Side-chain substitutions in a minibinder against a Permianibacter receiver domain

The target was a response regulator receiver domain-containing protein from Permianibacter.

Target sequence: MLAPRILVLDDEPIIRMSLAAYLEDEGYQVLEAATAEHALQLLDQHDIALAIVDIRLPGIDGAEFIRYACNKDAALKFIIHTGSMEFRLDESLRRLGLRTSDIFCKPVKDLSGLAASIGQRLVYNVQFA

Starting binder sequence: MKKRLYIDIYSIEAVEGESNFKFKLELSFYMDVDESTSDDEVIEKIMEARPELFDEDDGFYFYILKDRKKNRLYVNVYRTDNSPFKFIRVKLV

Folding the sequences together gives this model.
Amino acid sequence: MLAPRILVLDDEPIIRMSLAAYLEDEGYQVLEAATAEHALQLLDQHDIALAIVDIRLPGIDGAEFIRYACNKDAALKFIIHTGSMEFRLDESLRRLGLRTSDIFCKPVKDLSGLAASIGQRLVYNVQFA
Amino acid sequence: MKKRLYIDIYSIEAVEGESNFKFKLELSFYMDVDESTSDDEVIEKIMEARPELFDEDDGFYFYILKDRKKNRLYVNVYRTDNSPFKFIRVKLV
Repeated sequence: MLAPRILVLDDEPIIRMSLAAYLEDEGYQVLEAATAEHALQLLDQHDIALAIVDIRLPGIDGAEFIRYACNKDAALKFIIHTGSMEFRLDESLRRLGLRTSDIFCKPVKDLSGLAASIGQRLVYNVQFA
Repeated sequence: MKKRLYIDIYSIEAVEGESNFKFKLELSFYMDVDESTSDDEVIEKIMEARPELFDEDDGFYFYILKDRKKNRLYVNVYRTDNSPFKFIRVKLV
């Protein structure tokens, strides 16, 4: 039986690493990427159930990543983890199914809320191979 | 009344040629604190208990990320130039 695999896309190393440590403690498999380009490569190489996406990235930003990633895998779920208090979902992201409840502002003061959101987005019964 | 904590302290090393860092476990230990001890005070007591691990001439600051259901703390410690310094994980036993 395989735990769901989560991708953490964030260019800030300690935030990415501490979030990965938390998710591993929760029982998930975690892949990390510092750039959207690398994250897209990981999507091609691995079965990923959910991506936690920082919006402000150098190069391809997080919103652009989500649009490309949905083309690759329509079943992929997303949570936005952003330091931008001014970030608002545009129409294209709303059409992809994202809601305000998918957005967590940095820093996340209570990680249990993040865990609950992940659980709601995933069928907790992971597809067994 | 006291609560017993399990504490991991990690140093952070830059990986050459990558934008990544990696954690290196330096120390794990138990600590008892009063149940009324705040999360910030817990971190301060940890630093006081192991001052050799937190001897940074230019100073440092920390942010606490908490899982309130499981009473776990995930603590990012930065140097004043915003570079990563330490990572602390605290679990209620």

All structures and effects on binding described here were computed, and none was measured in an experiment.

The first mutant combined F23->W and P84->S. In the binder, F23 on strand 2 lay against target M17, and P84 in a loop lay against target I14. The pair was predicted to stabilize the complex greatly, and the mutant became the reference, the design on which further substitutions were made and judged. W23 reached target P13 and I14 as well as M17, while S84 stayed against I14 and hydrogen-bonded to its backbone. Binder Y10 also met M17, which binder F21 left. The larger indole probably covered this hydrophobic helical patch better, although the new hydrogen bond may have contributed too.

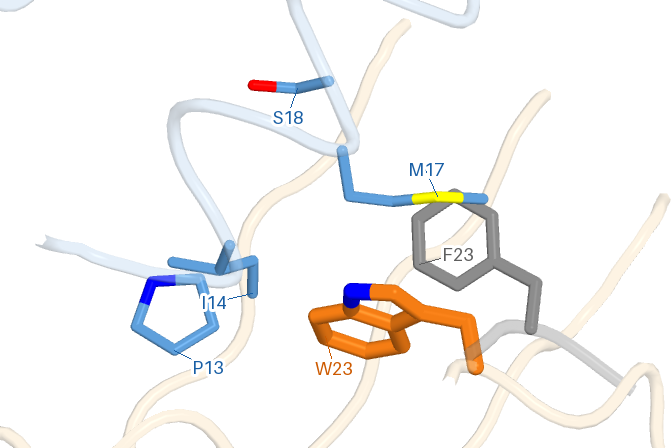
F23->W beside target P13, I14, M17 and S18, with the old side chain gray, the new one orange and target residues blue. Each close-up shows one of several predicted models, with close polar atoms joined by dashes; the text follows the consensus of the predictions, so the two can differ.

Y74->A and V77->M were both on binder strand 4. Y74 had contacted target A21, Y22 and L111 and hydrogen-bonded to D25, whereas V77 only grazed target I14. These substitutions were expected to hurt binding severely and were discarded. The mutant could not be placed reliably on the target. Loss of the tyrosine was the likelier cause, since alanine supplies neither a broad ring nor a hydroxyl, but the methionine was not tested separately.

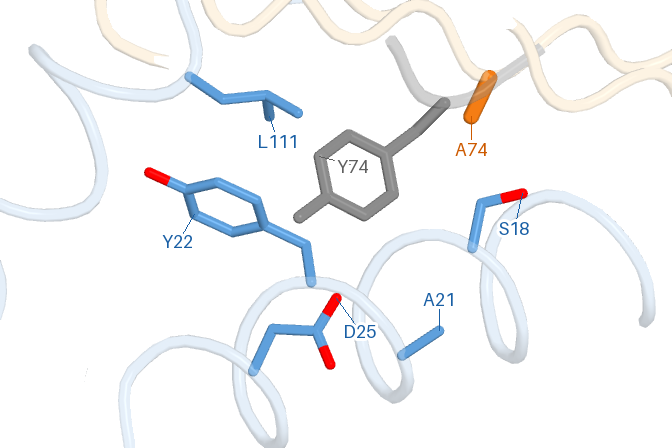
Y74->A with target S18, A21, Y22, D25 and L111.

Next came Y10->W and K91->R. Binder Y10, on strand 1, rested on target M17, and K91, on strand 5, formed a salt bridge with target D25. The combination was expected to help binding and became the reference. W10 kept the contact with M17, while R91 only brushed D25. Because the gain came despite a lost salt bridge, a broader aromatic face against the methionine was a plausible, though unproven, explanation.

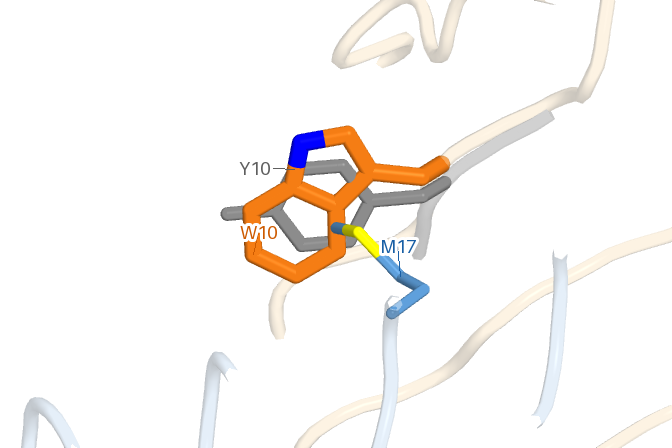
Y10->W next to target M17.

Y63->I altered a residue on binder strand 3 that had no persistent target contact, and R68->K altered a loop residue lying against target D110. Together they were predicted to stabilize the complex, and both were carried into a new reference. I63 nestled against target P107 and K109, K68 formed a salt bridge with D110, and binder D67 gained contact with target L111. The compact isoleucine seemed to suit the proline ring and the lysine's hydrocarbon stem, while K68 complemented the acidic side chain. Either could have supplied the benefit.

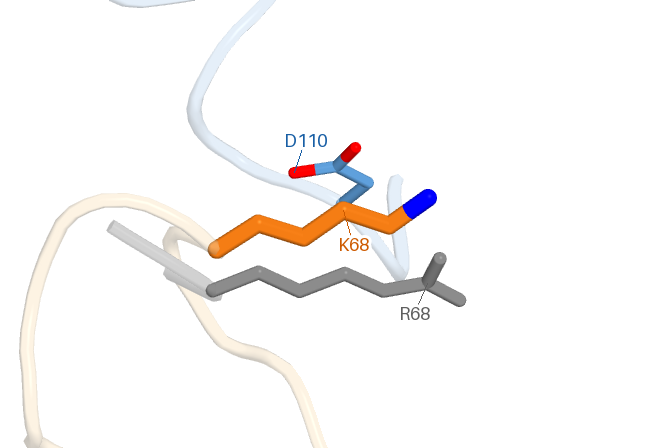
R68->K next to target D110.

S19->A was paired with K66->Q, both in binder loops. S19 made no lasting contact, while the backbone of K66 hydrogen-bonded to the backbones of target K109 and L111. Predicted stability was essentially unchanged, so the reference was retained. A19 also made no lasting contact, and Q66 preserved the hydrogen bonds. Such bonds use main-chain atoms, which probably explained why the side chain could be exchanged.

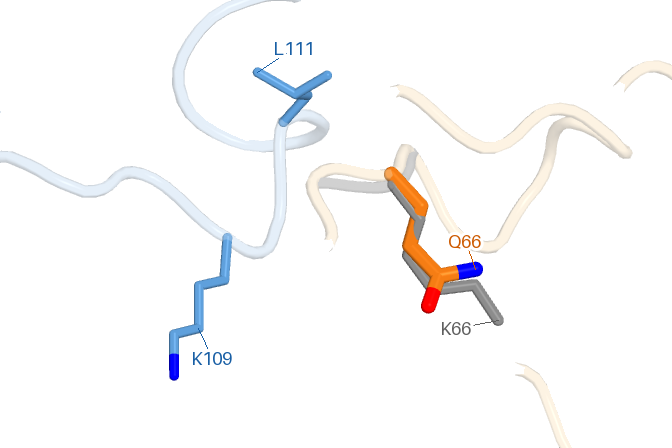
K66->Q with target K109 and L111.

K66->Q was then combined with Y78->R, which replaced a ring on binder strand 4 that lay against target I14. This mutant was predicted to destabilize the complex greatly and was rejected. Q66 again kept its backbone bonds, while R78 gave up I14 for a salt bridge with target E12. Binder I63 and D67 also lost some contacts. Since K66->Q had been tolerated before, the arginine was the likely culprit: an ion pair apparently could not replace the hydrophobic cover over I14.

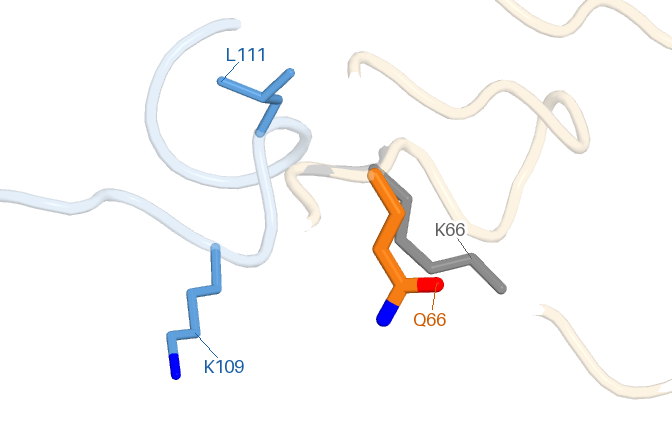
K66->Q beside target K109 and L111.

Another mutant joined K66->Q, at the backbone link to the target, with I7->V on binder strand 1, where I7 had no regular target partner. It was expected neither to help nor to hurt, and the reference stood. V7 found no partner either, and the backbone link persisted. Removing a methyl group away from the interface seemed to matter little.

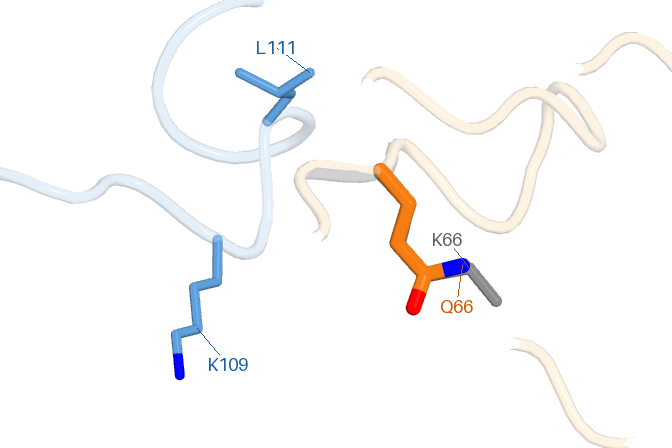
K66->Q and target residues K109 and L111.

V77->I, at the strand 4 position that skimmed target I14, was also tried with K66->Q. The predicted effect was negligible, and neither substitution was kept. I77 remained at the margin of I14, and Q66 bonded as before. Binder R91 gained a salt bridge with target D25 while binder I63 lost target K109, so small contacts could evidently shift without a net effect.

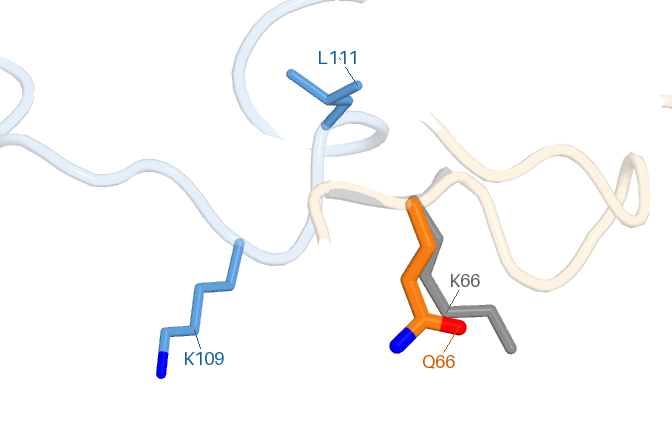
K66->Q alongside target K109 and L111.

I64->V shortened a residue on binder strand 3 that made only glancing contact with target K109, and it too was accompanied by K66->Q. The complex was predicted to be about as stable as before, leaving the reference in place. V64 was just as peripheral, and the backbone bonds at position 66 survived. Neither side chain appeared to carry much of the interface.

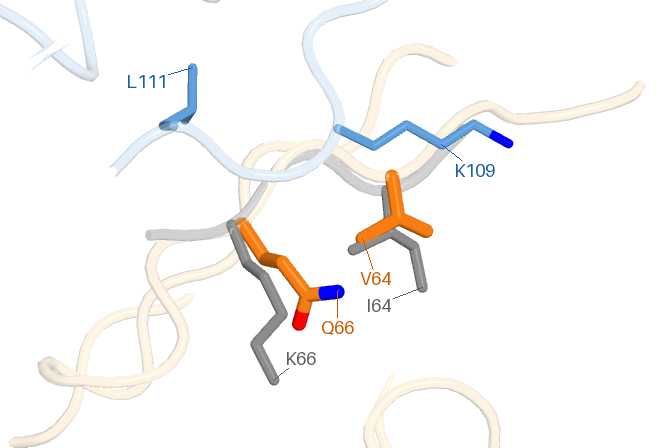
I64->V and K66->Q with target K109 and L111.

The following pair was L65->T and R89->K. Binder L65, on strand 3, contacted target L111, and R89, on strand 5, both lay against target D25 and formed a salt bridge with it. The pair was expected to hurt binding and was dropped. T65 still touched L111, and K89 kept the salt bridge but not the close packing. A small polar threonine was probably a poorer partner for leucine, though the slimmer tip of lysine may also have cost something.

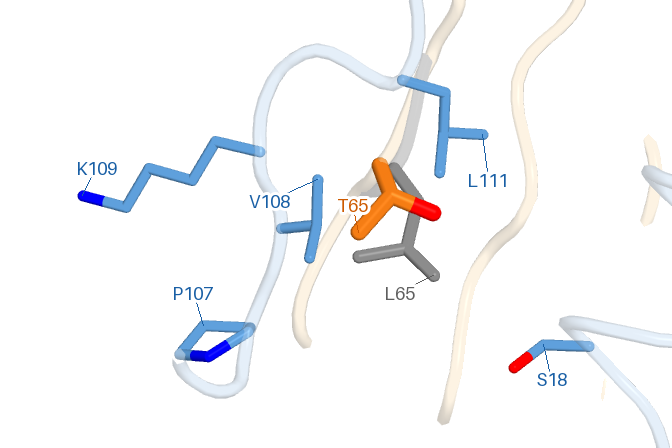
L65->T among target S18, P107, V108, K109 and L111.

I63->G and R72->N changed the binder's contact with target P107 and K109, along with a strand 4 arginine that lay on target D25 and formed a salt bridge with E26. Destabilization was predicted, and the reference was kept. Neither new residue held a stable contact, and binder D67 lost its hydrogen bond to target Y22. Glycine has no side chain to pack, and asparagine is short and uncharged, so both could have contributed.

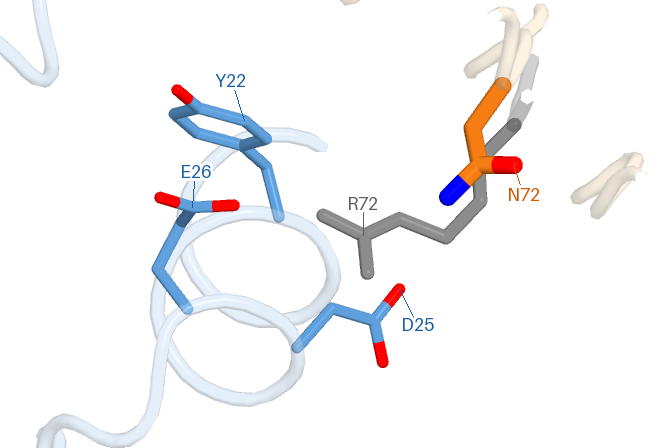
R72->N with target Y22, D25 and E26.

Y78->W and K86->I both concerned target I14, which binder Y78 rested against and binder K86, on strand 5, scarcely reached. The mutant was expected to hurt binding greatly and was set aside. W78 still contacted I14, I86 remained marginal, and binder F85 gained contact with I14. Farther away, binder D67 lost its hydrogen bond to target Y22. The bulkier ring may have shifted the binder, but the contacts did not clearly explain so large a loss.

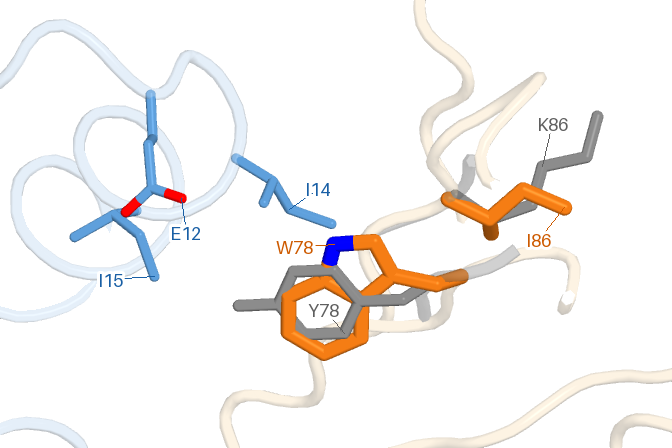
Y78->W and K86->I near target E12, I14 and I15.

D67->Y was tried with R89->K, at the binder's salt bridge to target D25. In its loop, binder D67 hydrogen-bonded to target Y22 and touched L111 and S112, despite lying near the negative charges of target E26 and D110. Severe destabilization was predicted, and the mutant was discarded. No dependable bound arrangement emerged. R89->K had permitted one in an earlier mutant, which pointed to the tyrosine. Its bulk probably outweighed any relief of charge repulsion.

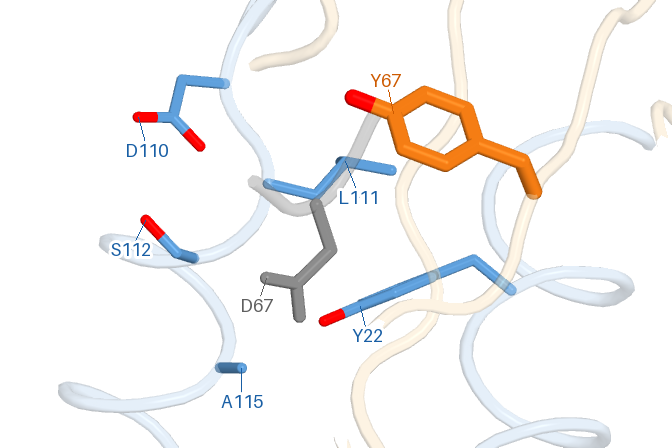
D67->Y, laid onto the reference pose, with target Y22, D110, L111, S112 and A115.

K70->R changed a binder loop residue that formed a salt bridge with target E26. Its partner, N76->D, changed a strand 4 residue that touched target I14 and hydrogen-bonded to S18. These substitutions were expected to hurt and were not adopted. Both new residues retained the old contacts, so the cause was not evident. One possibility was the cost of burying a charged carboxylate beside I14, where a neutral amide had served.

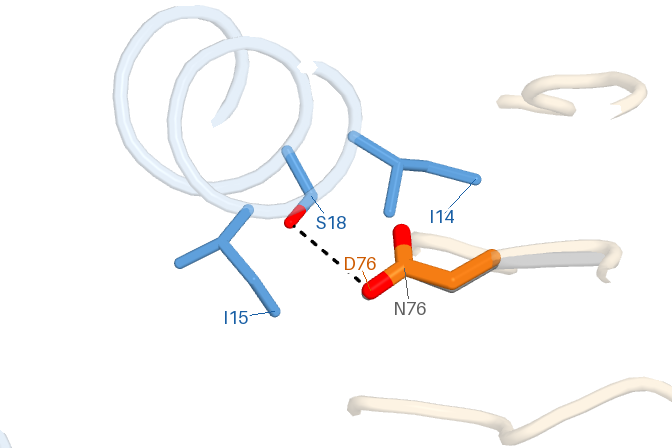
N76->D with target I14, I15 and S18.

N76->Y and R89->H placed rings at the binder positions that had bonded to target S18 and D25, respectively. They were predicted to destabilize the complex greatly, and the reference was unchanged. The mutant had no trustworthy position on the target. Tyrosine may have been too large for the space against the helix, while histidine, shorter than arginine and mostly uncharged, would be a poor partner for aspartate.

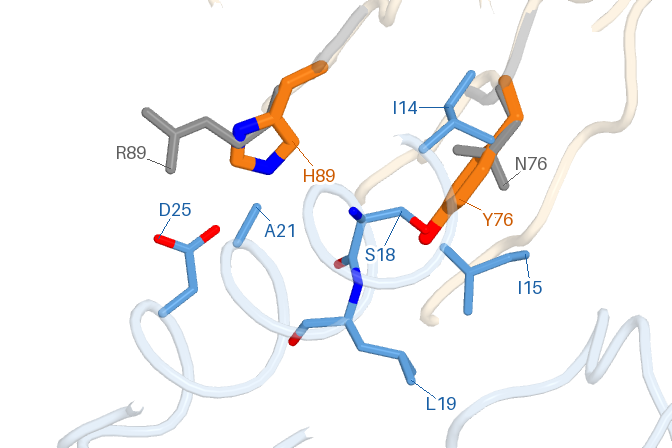
N76->Y and R89->H, laid onto the reference pose, with target I14, I15, S18, L19, A21 and D25.

L65->I and R72->Y revisited the binder leucine against target L111 and the arginine against target D25 and E26. The pair was expected to hurt binding and was rejected. I65 touched both K109 and L111, but binder D67 and Y74 lost contact with L111. Y72 lay on D25 without a salt bridge to E26. As with asparagine at position 72, the missing charge may have mattered, and as with threonine at position 65, branching close to the backbone may have fitted poorly.

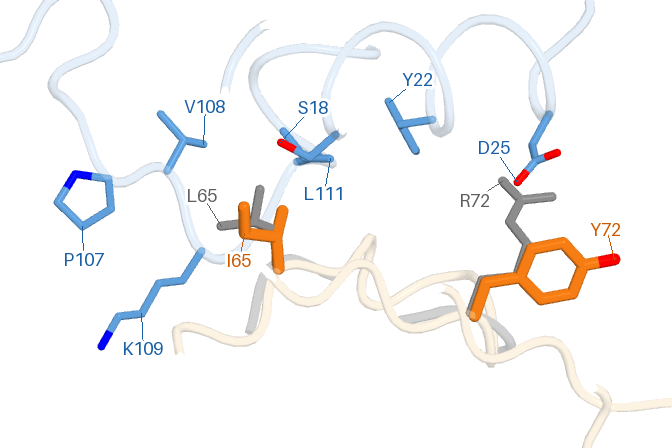
L65->I and R72->Y with target S18, Y22, D25, P107, V108, K109 and L111.

The best design overall was therefore the reference carrying Y10->W, F23->W, Y63->I, R68->K, P84->S and K91->R. It was predicted to form a far more stable complex than the starting binder, with a confidently modelled interface.

Final binder sequence: MKKRLYIDIWSIEAVEGESNFKWKLELSFYMDVDESTSDDEVIEKIMEARPELFDEDDGFYFIILKDKKKNRLYVNVYRTDNSSFKFIRVRLV

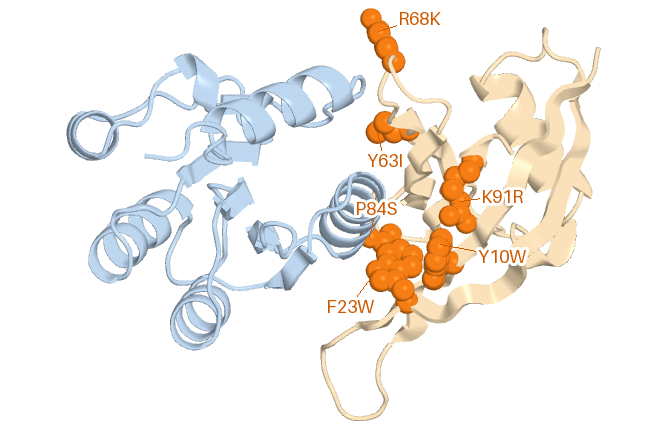
The whole final complex, with the target pale blue, the binder pale orange and side chains that differ from the start as orange spheres.

Because substitutions came in pairs, preferences at single positions remained inferences. The predictions favored aromatic cover over target P13, I14 and M17, supplied by binder W10, W23 and Y78, with S84 beside I14. Along the same target helix, they favored a small neutral amide at binder position 76 for S18, and tyrosine at 74 to span A21, Y22 and L111 while bonding to D25. Near target P107 to L111, they favored aliphatic binder I63 and L65, backbone hydrogen bonds from position 66, where lysine and glutamine both served, and compact D67 bonded to target Y22. Acidic target D25, E26 and D110 were best met by positive binder residues: R89, K70 and R72, and K68, respectively.

The changes to avoid, on these predictions, were stripping the side chains at binder positions 63 and 74, placing large rings at 67 or 76, and introducing charge or extra bulk at 76 or 78, against target I14. Mutants that replaced L65, R72 or R89 also fared worse, whereas conservative changes at binder positions 7, 19, 64 and 77 made little predicted difference.